# A nanobody against an acidic and aromatic phosphatase surface

Carboxylates are costly to remove from water unless they find polar partners, whereas aromatic and aliphatic side chains generally gain from burial. This site on a eukaryotic serine/threonine-protein phosphatase presents both, with aspartate-bearing loops beside tyrosines, tryptophans and a nonpolar helical patch. A binder has to accommodate the two chemistries on one face.

Target sequence: MATQRQAGVDPALLDYIIERLTEVRSARLGKQLVELSETEIRKLCLASKDIFLQQPNLLEIKPPIKICGLFERGGYPPEANYLFLGSYVDHGKQSLETICLLLAYKIKYPENFFLLRGNHECAYINRLYGFYDECKRRYNVRLWKIFTDCFNCLPVAALIDKKILCMHGGLSPDLANLDQIRNLPRPTDVPDTGLLCDLLWSDPCRDIQGWGMNDRGVSYTFGPDKVSEFLTKHDLDLVCRANEVIYQLTSFHTFVYDSSLSGH

Starting nanobody: QVQLVESGGGLVQPGGSLRLSCAASGFTFSATMMNWYRQVPGQGLEWVTSIDTGGRIVYADSVKGRFTVSRDNPKSTVSLQMNSLKPEDTGVYYCMAADPYRPGEYHWGQGTQVTVSS

Structure prediction before any mutation:
């Protein structure tokens, strides 16, 4: 039975918020800041948080779906279904406009619009890389905490057509079966070790076999043999990740996700 | 000041064992992923093993099953037990820490010599 939509945001208000945010971005005047009230942003965070917790931690999605980092030529909701692979904040001075638009679309189209958690949707990281400062400068620290509570509820992986496993970072030496992802607790911060950490922080390395050191100082790298082993074990076709990766699916369009070299 | 000091190297016959130790100071050891590398004569620097803050361990294939890494957070030490040593294991062994508060900054010890020779 489908979960009833939350009564946290009036549909007319939601449409008005979306209109304001898309006018700025569509006009290519992205240097102007949208004046959303703190109350409006708080409503977006609370309503989307409830939706994230009602939906699985491992999303199961049917094609067609576009896997992308940002809205691009080729459509906006409702013209297509979308999956975003994380790291919505810490990229310039307008992270608030970006995340608020994504949350607004999640509230409006909860079954057609999906957001995965990235490594920047973590209080420790976005305190260091700009989002905390943006919230404090334009609003206050209380709003940053509201975003943190919301980010701690984001789903962490998606399985498309039972064949394509998607996440922000990559594979984990702790990942033996997909139920482990389903059973990760939420809300949660991102720990500095373990399965959740690896799903957000690991990187492929074409030049190794097995697992290796990660220059980020967190998590591990994984070689092509680990990808092949995992795909065979779980009857999967592809592993899809956000950082520095472009791939094409049968019915999907792949967009380049440019997170300003989020690999550091 | 961050310091890493390796000890325990020496000369050993093939098939023998050595235990290396790395004493660490000047940073929060329990929050830091620790690593062993080696410089093999005629080759570049080779990663040997890593142990993370949760105690998860990965090994290079060349040492898996023969080497065991461990950490002692109260003593701020990381150890490498090396068994069934081969002449190919000869080299200078270094421990390395990535700075948990300054990404991209790595701290290296001065190394300890391991020589496997009959």
């Amino acid at each position: 039975m489908a979960t009833q939509r939350q009564a946290g945001v009036d549909p007319a208000l939601l449409d008005y918020i979306i209109e304001r945010l898309t006018e700025v971005r569509s006009a290519r005047l992205g240097k102007q800041l949208v004046e959303l009230s703190e109350t409006e942003i708080r409503k977006l965070c609370l309503a989307s948080k409830d939706i994230f917790l009602q939906q699985p931690n491992l999303l199961e999605i049917k094609p067609p779906i576009k896997i992308c980092g940002l809205f691009e030529r080729g459509g906006y909701p409702p013209e297509a279904n979308y999956l975003f692979l994380g790291s919505y904040v810490d990229h310039g001075k307008q992270s608030l406009e970006t995340i608020c638009l994504l949350l607004a679309y999640k509230i409006k189209y909860p079954e057609n619009f999906f957001l995965l958690r990235g490594n920047h949707e973590c209080a420790y990281i976005n305190r260091l890389y700009g989002f905390y400062d943006e919230c404090k400068r334009r609003y206050n620290v209380r709003l940053w905490k509201i975003f943190t509570d919301c980010f701690n509820c984001l789903p962490v992986a998606a399985l498309i057509d039972k064949k394509i496993l998607c996440m922000h970072g990559g594979l984990s030496p702790d990942l033996a079966n997909l139920d482990q992802i389903r059973n990760l607790p939420r809300p949660t911060d991102v720990p500095d070790t373990g399965l959740l950490c690896d799903l957000l922080w690991s990187d492929p390395c074409r030049d190794i076999q097995g697992w290796g050191m990660n220059d980020r100082g967190v998590s591990y790298t994984f070689g092509p043999d680990k990808v092949s082993e995992f795909l065979t074990k779980h009857d999967l076709d592809l592993v899809c990740r956000a950082n520095e990766v472009i791939y094409q699916l049968t019915s999907f369009h792949t967009f380049v996700y440019d997170s300003s070299l989020s690999g550091h | 000041q961050v310091q890493l000091v390796e000890s325990g190297g020496g000369l050993v016959q093939p098939g023998g064992s050595l235990r290396l130790s790395c004493a660490a100071s000047g940073f929060t050891f329990s929050a830091t992923m620790m690593n062993w590398y080696r410089q093999v004569p005629g080759q570049g620097l080779e990663w040997v093993t890593s142990i993370d803050t949760g105690g998860r361990i990965v090994y290079a294939d060349s040492v898996k099953g023969r080497f065991t890494v461990s950490r002692d957070n109260p003593k701020s030490t990381v150890s490498l037990q090396m068994n069934s040593l081969k002449p190919e294991d000869t080299g200078v062994y270094y421990c390395m820490a990535a700075d948990p508060y300054r990404p991209g900054e790595y701290h290296w010890g001065q190394g300890t010599q391991v020589t496997v020779s009959s």

All structures and binding outcomes here are computational estimates, and none has been measured. Numbering runs sequentially along each chain, without an antibody scheme; every residue named above 118 belongs to the target.

Initially, the binder's second complementarity-determining region (CDR2) supplies most of the contacts, around target Y220. M33 of CDR1 also lies against Y220, and framework W47 rests on target G212 and M213. Each mutant is compared with the parent sequence, meaning the best design up to that point.

## CDR2 and CDR3 across the site

The first mutant is D52M/Y106K. Binder D52 hydrogen-bonds to target T193 and Y220 and lies against the latter, while Y106 in CDR3 hydrogen-bonds to the backbone of target D215. Applied to the parent sequence, the pair is predicted to disfavor binding strongly. No reliable bound arrangement emerges. The loss of the aspartate's hydrogen bonds is a plausible cause, although the two changes are not separated.

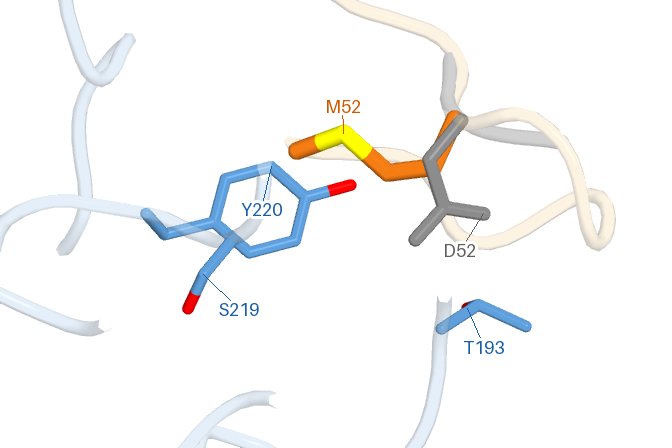
D52M beside target T193, S219 and Y220, with the old side chain gray, the new one orange and target residues blue. Each close-up shows one of several predicted models, with close polar atoms joined by dashes; the text counts only contacts that most of the models share.

P100L/P103E/Y106K alters CDR3, where P100 has no consistent partner, P103 grazes target Y129 and Y106 bonds to the D215 backbone. The predicted outcome for engagement of the target is an improvement, and this mutant becomes the parent sequence. L100 settles against target I125, W201 and V218, E103 lies on Y129, and K106 forms a salt bridge with D215. Binder M33 and Y101 also gain contacts with target V218 and L128, respectively. Nonpolar burial and charge pairing may both contribute, and the presence of Y106K here points toward D52M as the earlier liability.

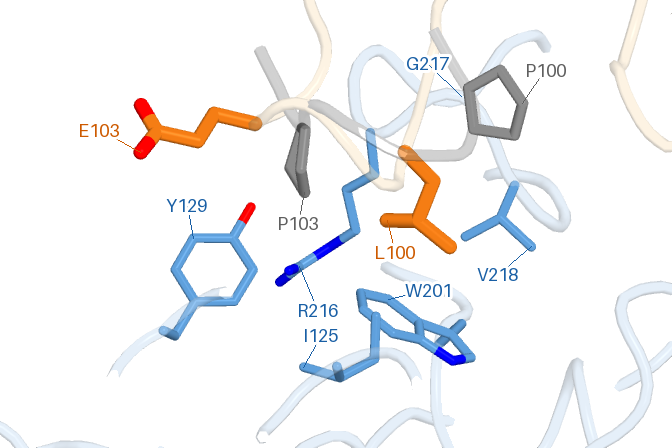
P100L and P103E with target I125, Y129, W201 and V218.

R56Y replaces a CDR2 arginine that forms salt bridges with target D174 and D198, hydrogen-bonds to T193 and the Y220 backbone, and touches G194. Assessed for binding to the target, the mutant is predicted to bind far less strongly than the parent sequence. It has no dependable placement, probably because a neutral phenol cannot replace a cation shared between carboxylates.

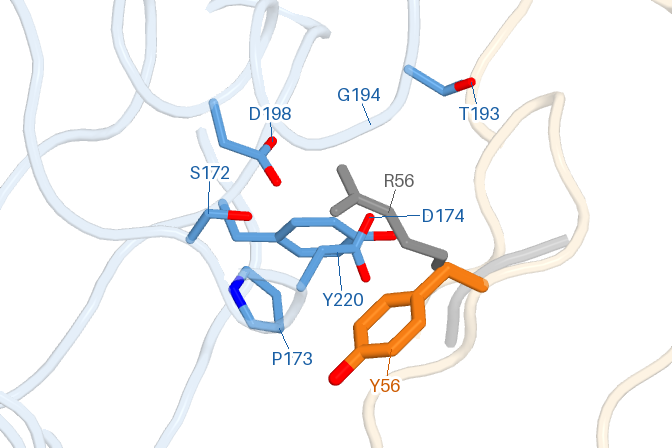
R56Y among target D174, T193, D198 and Y220.

## The nonpolar contacts near the tryptophans

In V58G/L100F/Y101M, the original valine touches target W211 and Y220, the leucine I125, W201 and V218, and the tyrosine Y124, I125 and L128. As modelled, the combination is a large loss for binding. F100 keeps the leucine's partners and adds G217, but G58 hardly reaches Y220 and M101 gives up I125. The hydrogen bond from binder D52 to Y220 disappears, as do the contacts of M33 with V218 and E103 with Y129. The interface appears to loosen broadly, with no single change identifiable as the cause.

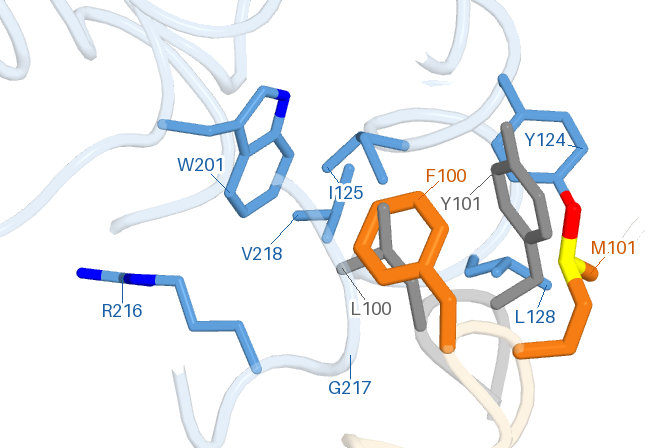
L100F and Y101M with target Y124, I125, L128, W201 and V218.

V58A/D99L shortens the same valine, still against W211 and Y220, and replaces a CDR3 aspartate that has no persistent target contact. Applied to the parent sequence, these changes are predicted to favor binding, and both are carried forward. A58 retains only Y220, and L99 finds no regular partner, so the contacts do not explain the gain. Removing a negative charge near an acidic target is one possibility.

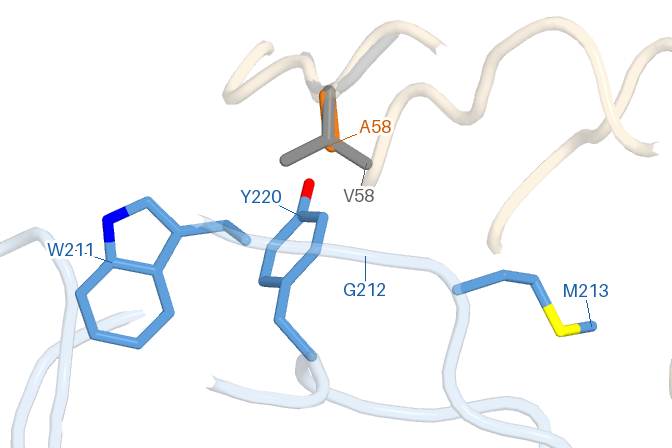
V58A beside target W211, G212, M213 and Y220.

## The acidic loops facing CDR1 and CDR2

R56E reverses the charge of the arginine that bridges target D174 and D198. The computed outcome for engagement is a large loss. No convincing complex is obtained, as might be expected when a carboxylate faces other carboxylates. Since neutral tyrosine also fares badly, the missing arginine interactions probably matter apart from any repulsion.

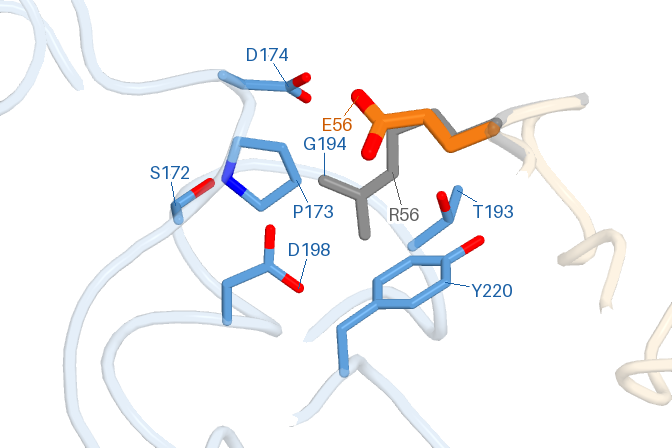
R56E among target D174, T193, D198 and Y220.

T53D changes a CDR2 threonine that lies against target D192 and hydrogen-bonds to it. This mutant is expected to bind much less strongly than the parent sequence. D53 now sits close to D192, and repulsion between the two is the likely reason. Elsewhere, binder M33 exchanges target V218 for S219, and A58 reaches W211.

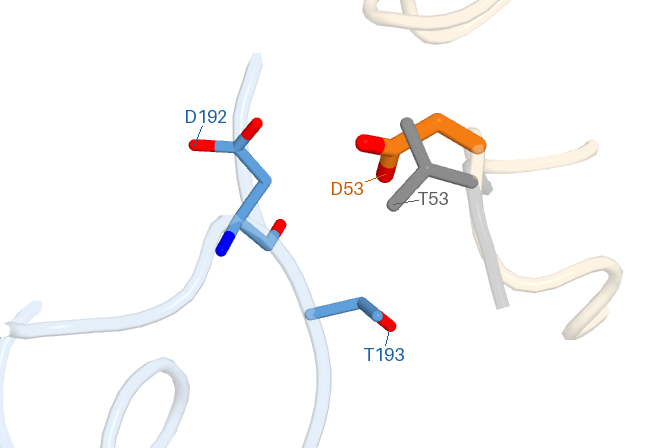
T53D beside target D192 and T193.

G54L/I57F enlarges two CDR2 residues that only brush the target, at T193 and Y220 respectively. On the computed evidence, the pair is a severe loss for binding. The nanobody takes up no well-defined position. Added bulk, or the loss of glycine's backbone freedom, may distort the loop that presents D52 and R56.

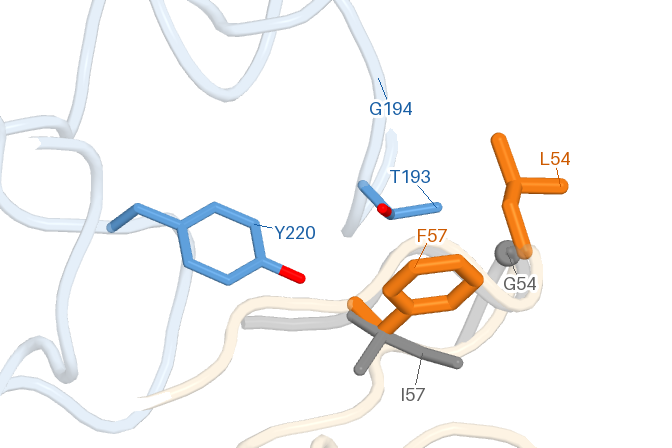
G54L and I57F with target T193, G194 and Y220.

A31R lengthens a CDR1 residue that makes glancing contact with target D192. Applied to the parent sequence, it favors binding in the prediction and is retained. R31 forms a salt bridge with D192, which probably accounts for the gain from this single change. Together with T53D, it suggests that binding responds to the sign of the charge placed near D192.

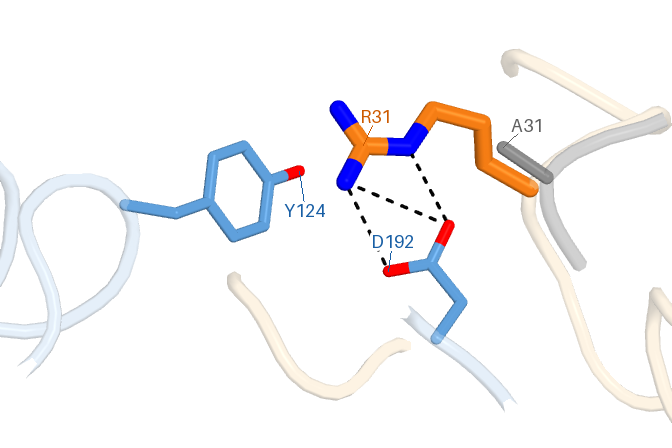
A31R with target Y124 and D192.

## The rim and the neighbors of Y220

G54H/G104H puts imidazoles on two binder glycines, the first skimming target T193 and the second D215 and R216. The predicted outcome for engagement is a large loss. H54 rests on T193, H104 contacts R216 and hydrogen-bonds to its backbone, and binder T53 gains a hydrogen bond to D192. However, R56 no longer fits closely against D174 and G194. The new contacts may come at the expense of the arginine's more valuable fit.

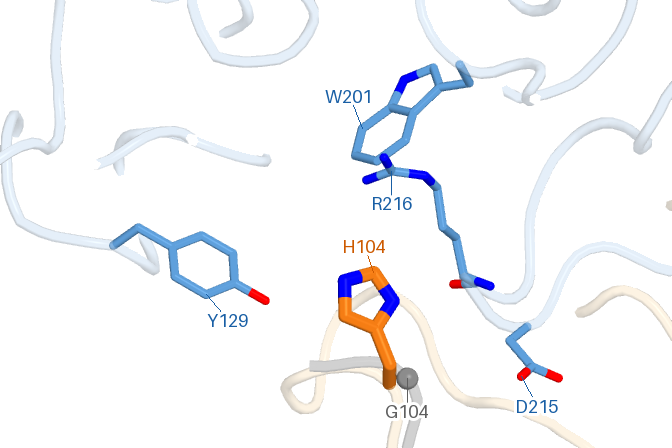
G104H with target Y129, W201, D215 and R216.

D52E/L100I/G104Y spans two binder loops. D52 hydrogen-bonds to T193 and lies on Y220; L100 contacts I125, W201 and V218 and makes a backbone hydrogen bond with Y129; G104 only skirts D215 and R216. The mutant is computed to bind far less strongly than the parent sequence. Its bound geometry is unresolved. Glutamate preserves charge and isoleucine hydrophobicity, so reach and shape may matter, but the added tyrosine could equally be responsible.

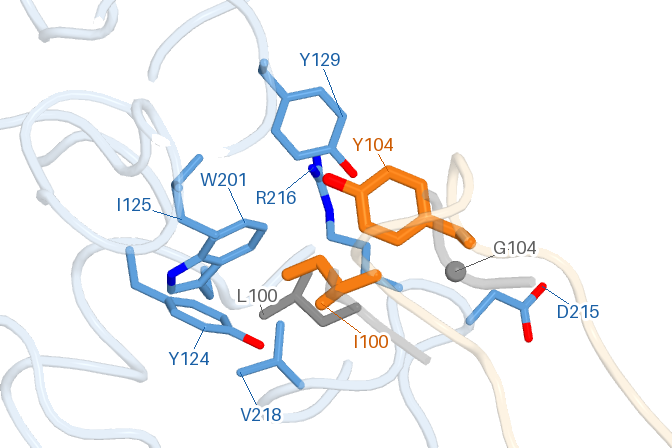
L100I and G104Y with target I125, Y129, W201, D215, R216 and V218.

R31Q/D52G/Y101W replaces the arginine paired with target D192, the aspartate at T193 and Y220, and a tyrosine now resting on Y124. As modelled, this is a major loss for binding. No trustworthy complex results. Removing a salt bridge and a hydrogen bond together could suffice, and the effect of the larger ring remains unknown.

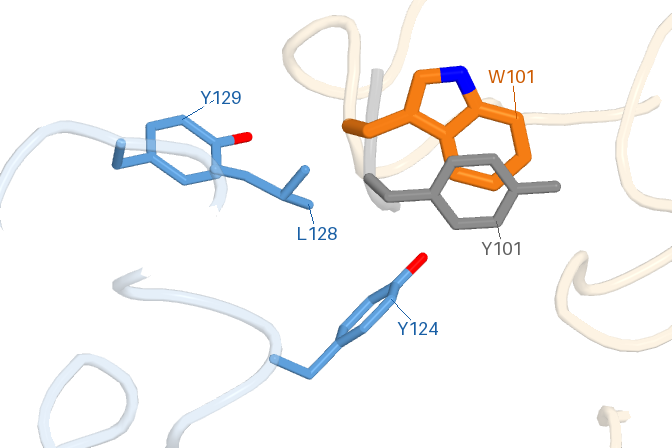
Y101W beside target Y124, L128 and Y129.

R56N/A98V changes the arginine between target D174 and D198, along with a CDR3 alanine in slight contact with D215 and G217. Applied to the parent sequence, the pair is predicted to disfavor binding heavily. The binder cannot be placed with confidence. Asparagine lacks arginine's charge and length, an explanation consistent with the other replacements at 56, although V98 may contribute.

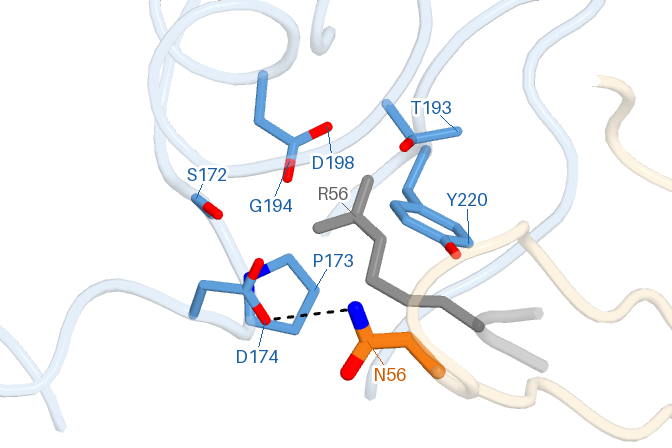
R56N among target D174, T193, D198 and Y220.

A58V restores the starting valine where alanine touches target Y220. The predicted outcome for engagement is essentially no change, and the parent sequence keeps alanine. V58 also lies on Y220, and binder D52 regains its hydrogen bond to that residue. This near equivalence hints that D99L supplies the earlier gain from V58A/D99L, although the background now includes R31.

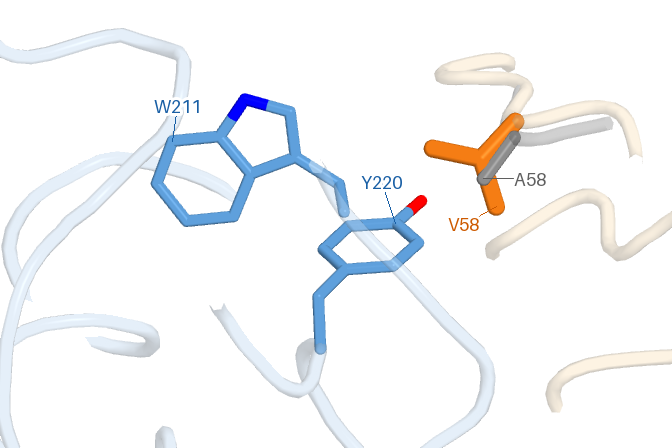
A58V beside target W211 and Y220.

## The assembled interface

The best design overall carries A31R/V58A/D99L/P100L/P103E/Y106K. Its complex is modelled with confidence, and its predicted binding is far better than that of the starting nanobody.

Final sequence: QVQLVESGGGLVQPGGSLRLSCAASGFTFSRTMMNWYRQVPGQGLEWVTSIDTGGRIAYADSVKGRFTVSRDNPKSTVSLQMNSLKPEDTGVYYCMAALLYREGEKHWGQGTQVTVSS

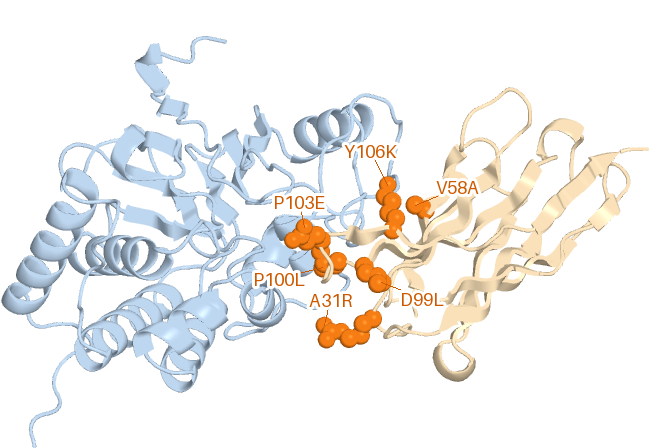
The whole final complex, with the target pale blue, the binder pale orange and side chains that differ from the start as orange spheres.

The predictions favor cations opposite the target's aspartates: binder R56 at D174 and D198, R31 at D192, and K106 at D215. They also favor nonpolar cover, with L100 on target I125, W201 and V218, and with M33 and either alanine or valine at 58 on Y220. Support for L99, L100, E103 and K106 comes only from combined changes, while M33 and W47 make their contacts without ever being varied.

In CDR2, the predictions favor keeping aspartate at 52 to hydrogen-bond with target T193, and glycine at 54, although neither is changed in isolation. They argue against replacing R56, placing an acid beside target D192, or adding bulk around position 54, even where that bulk creates new contacts.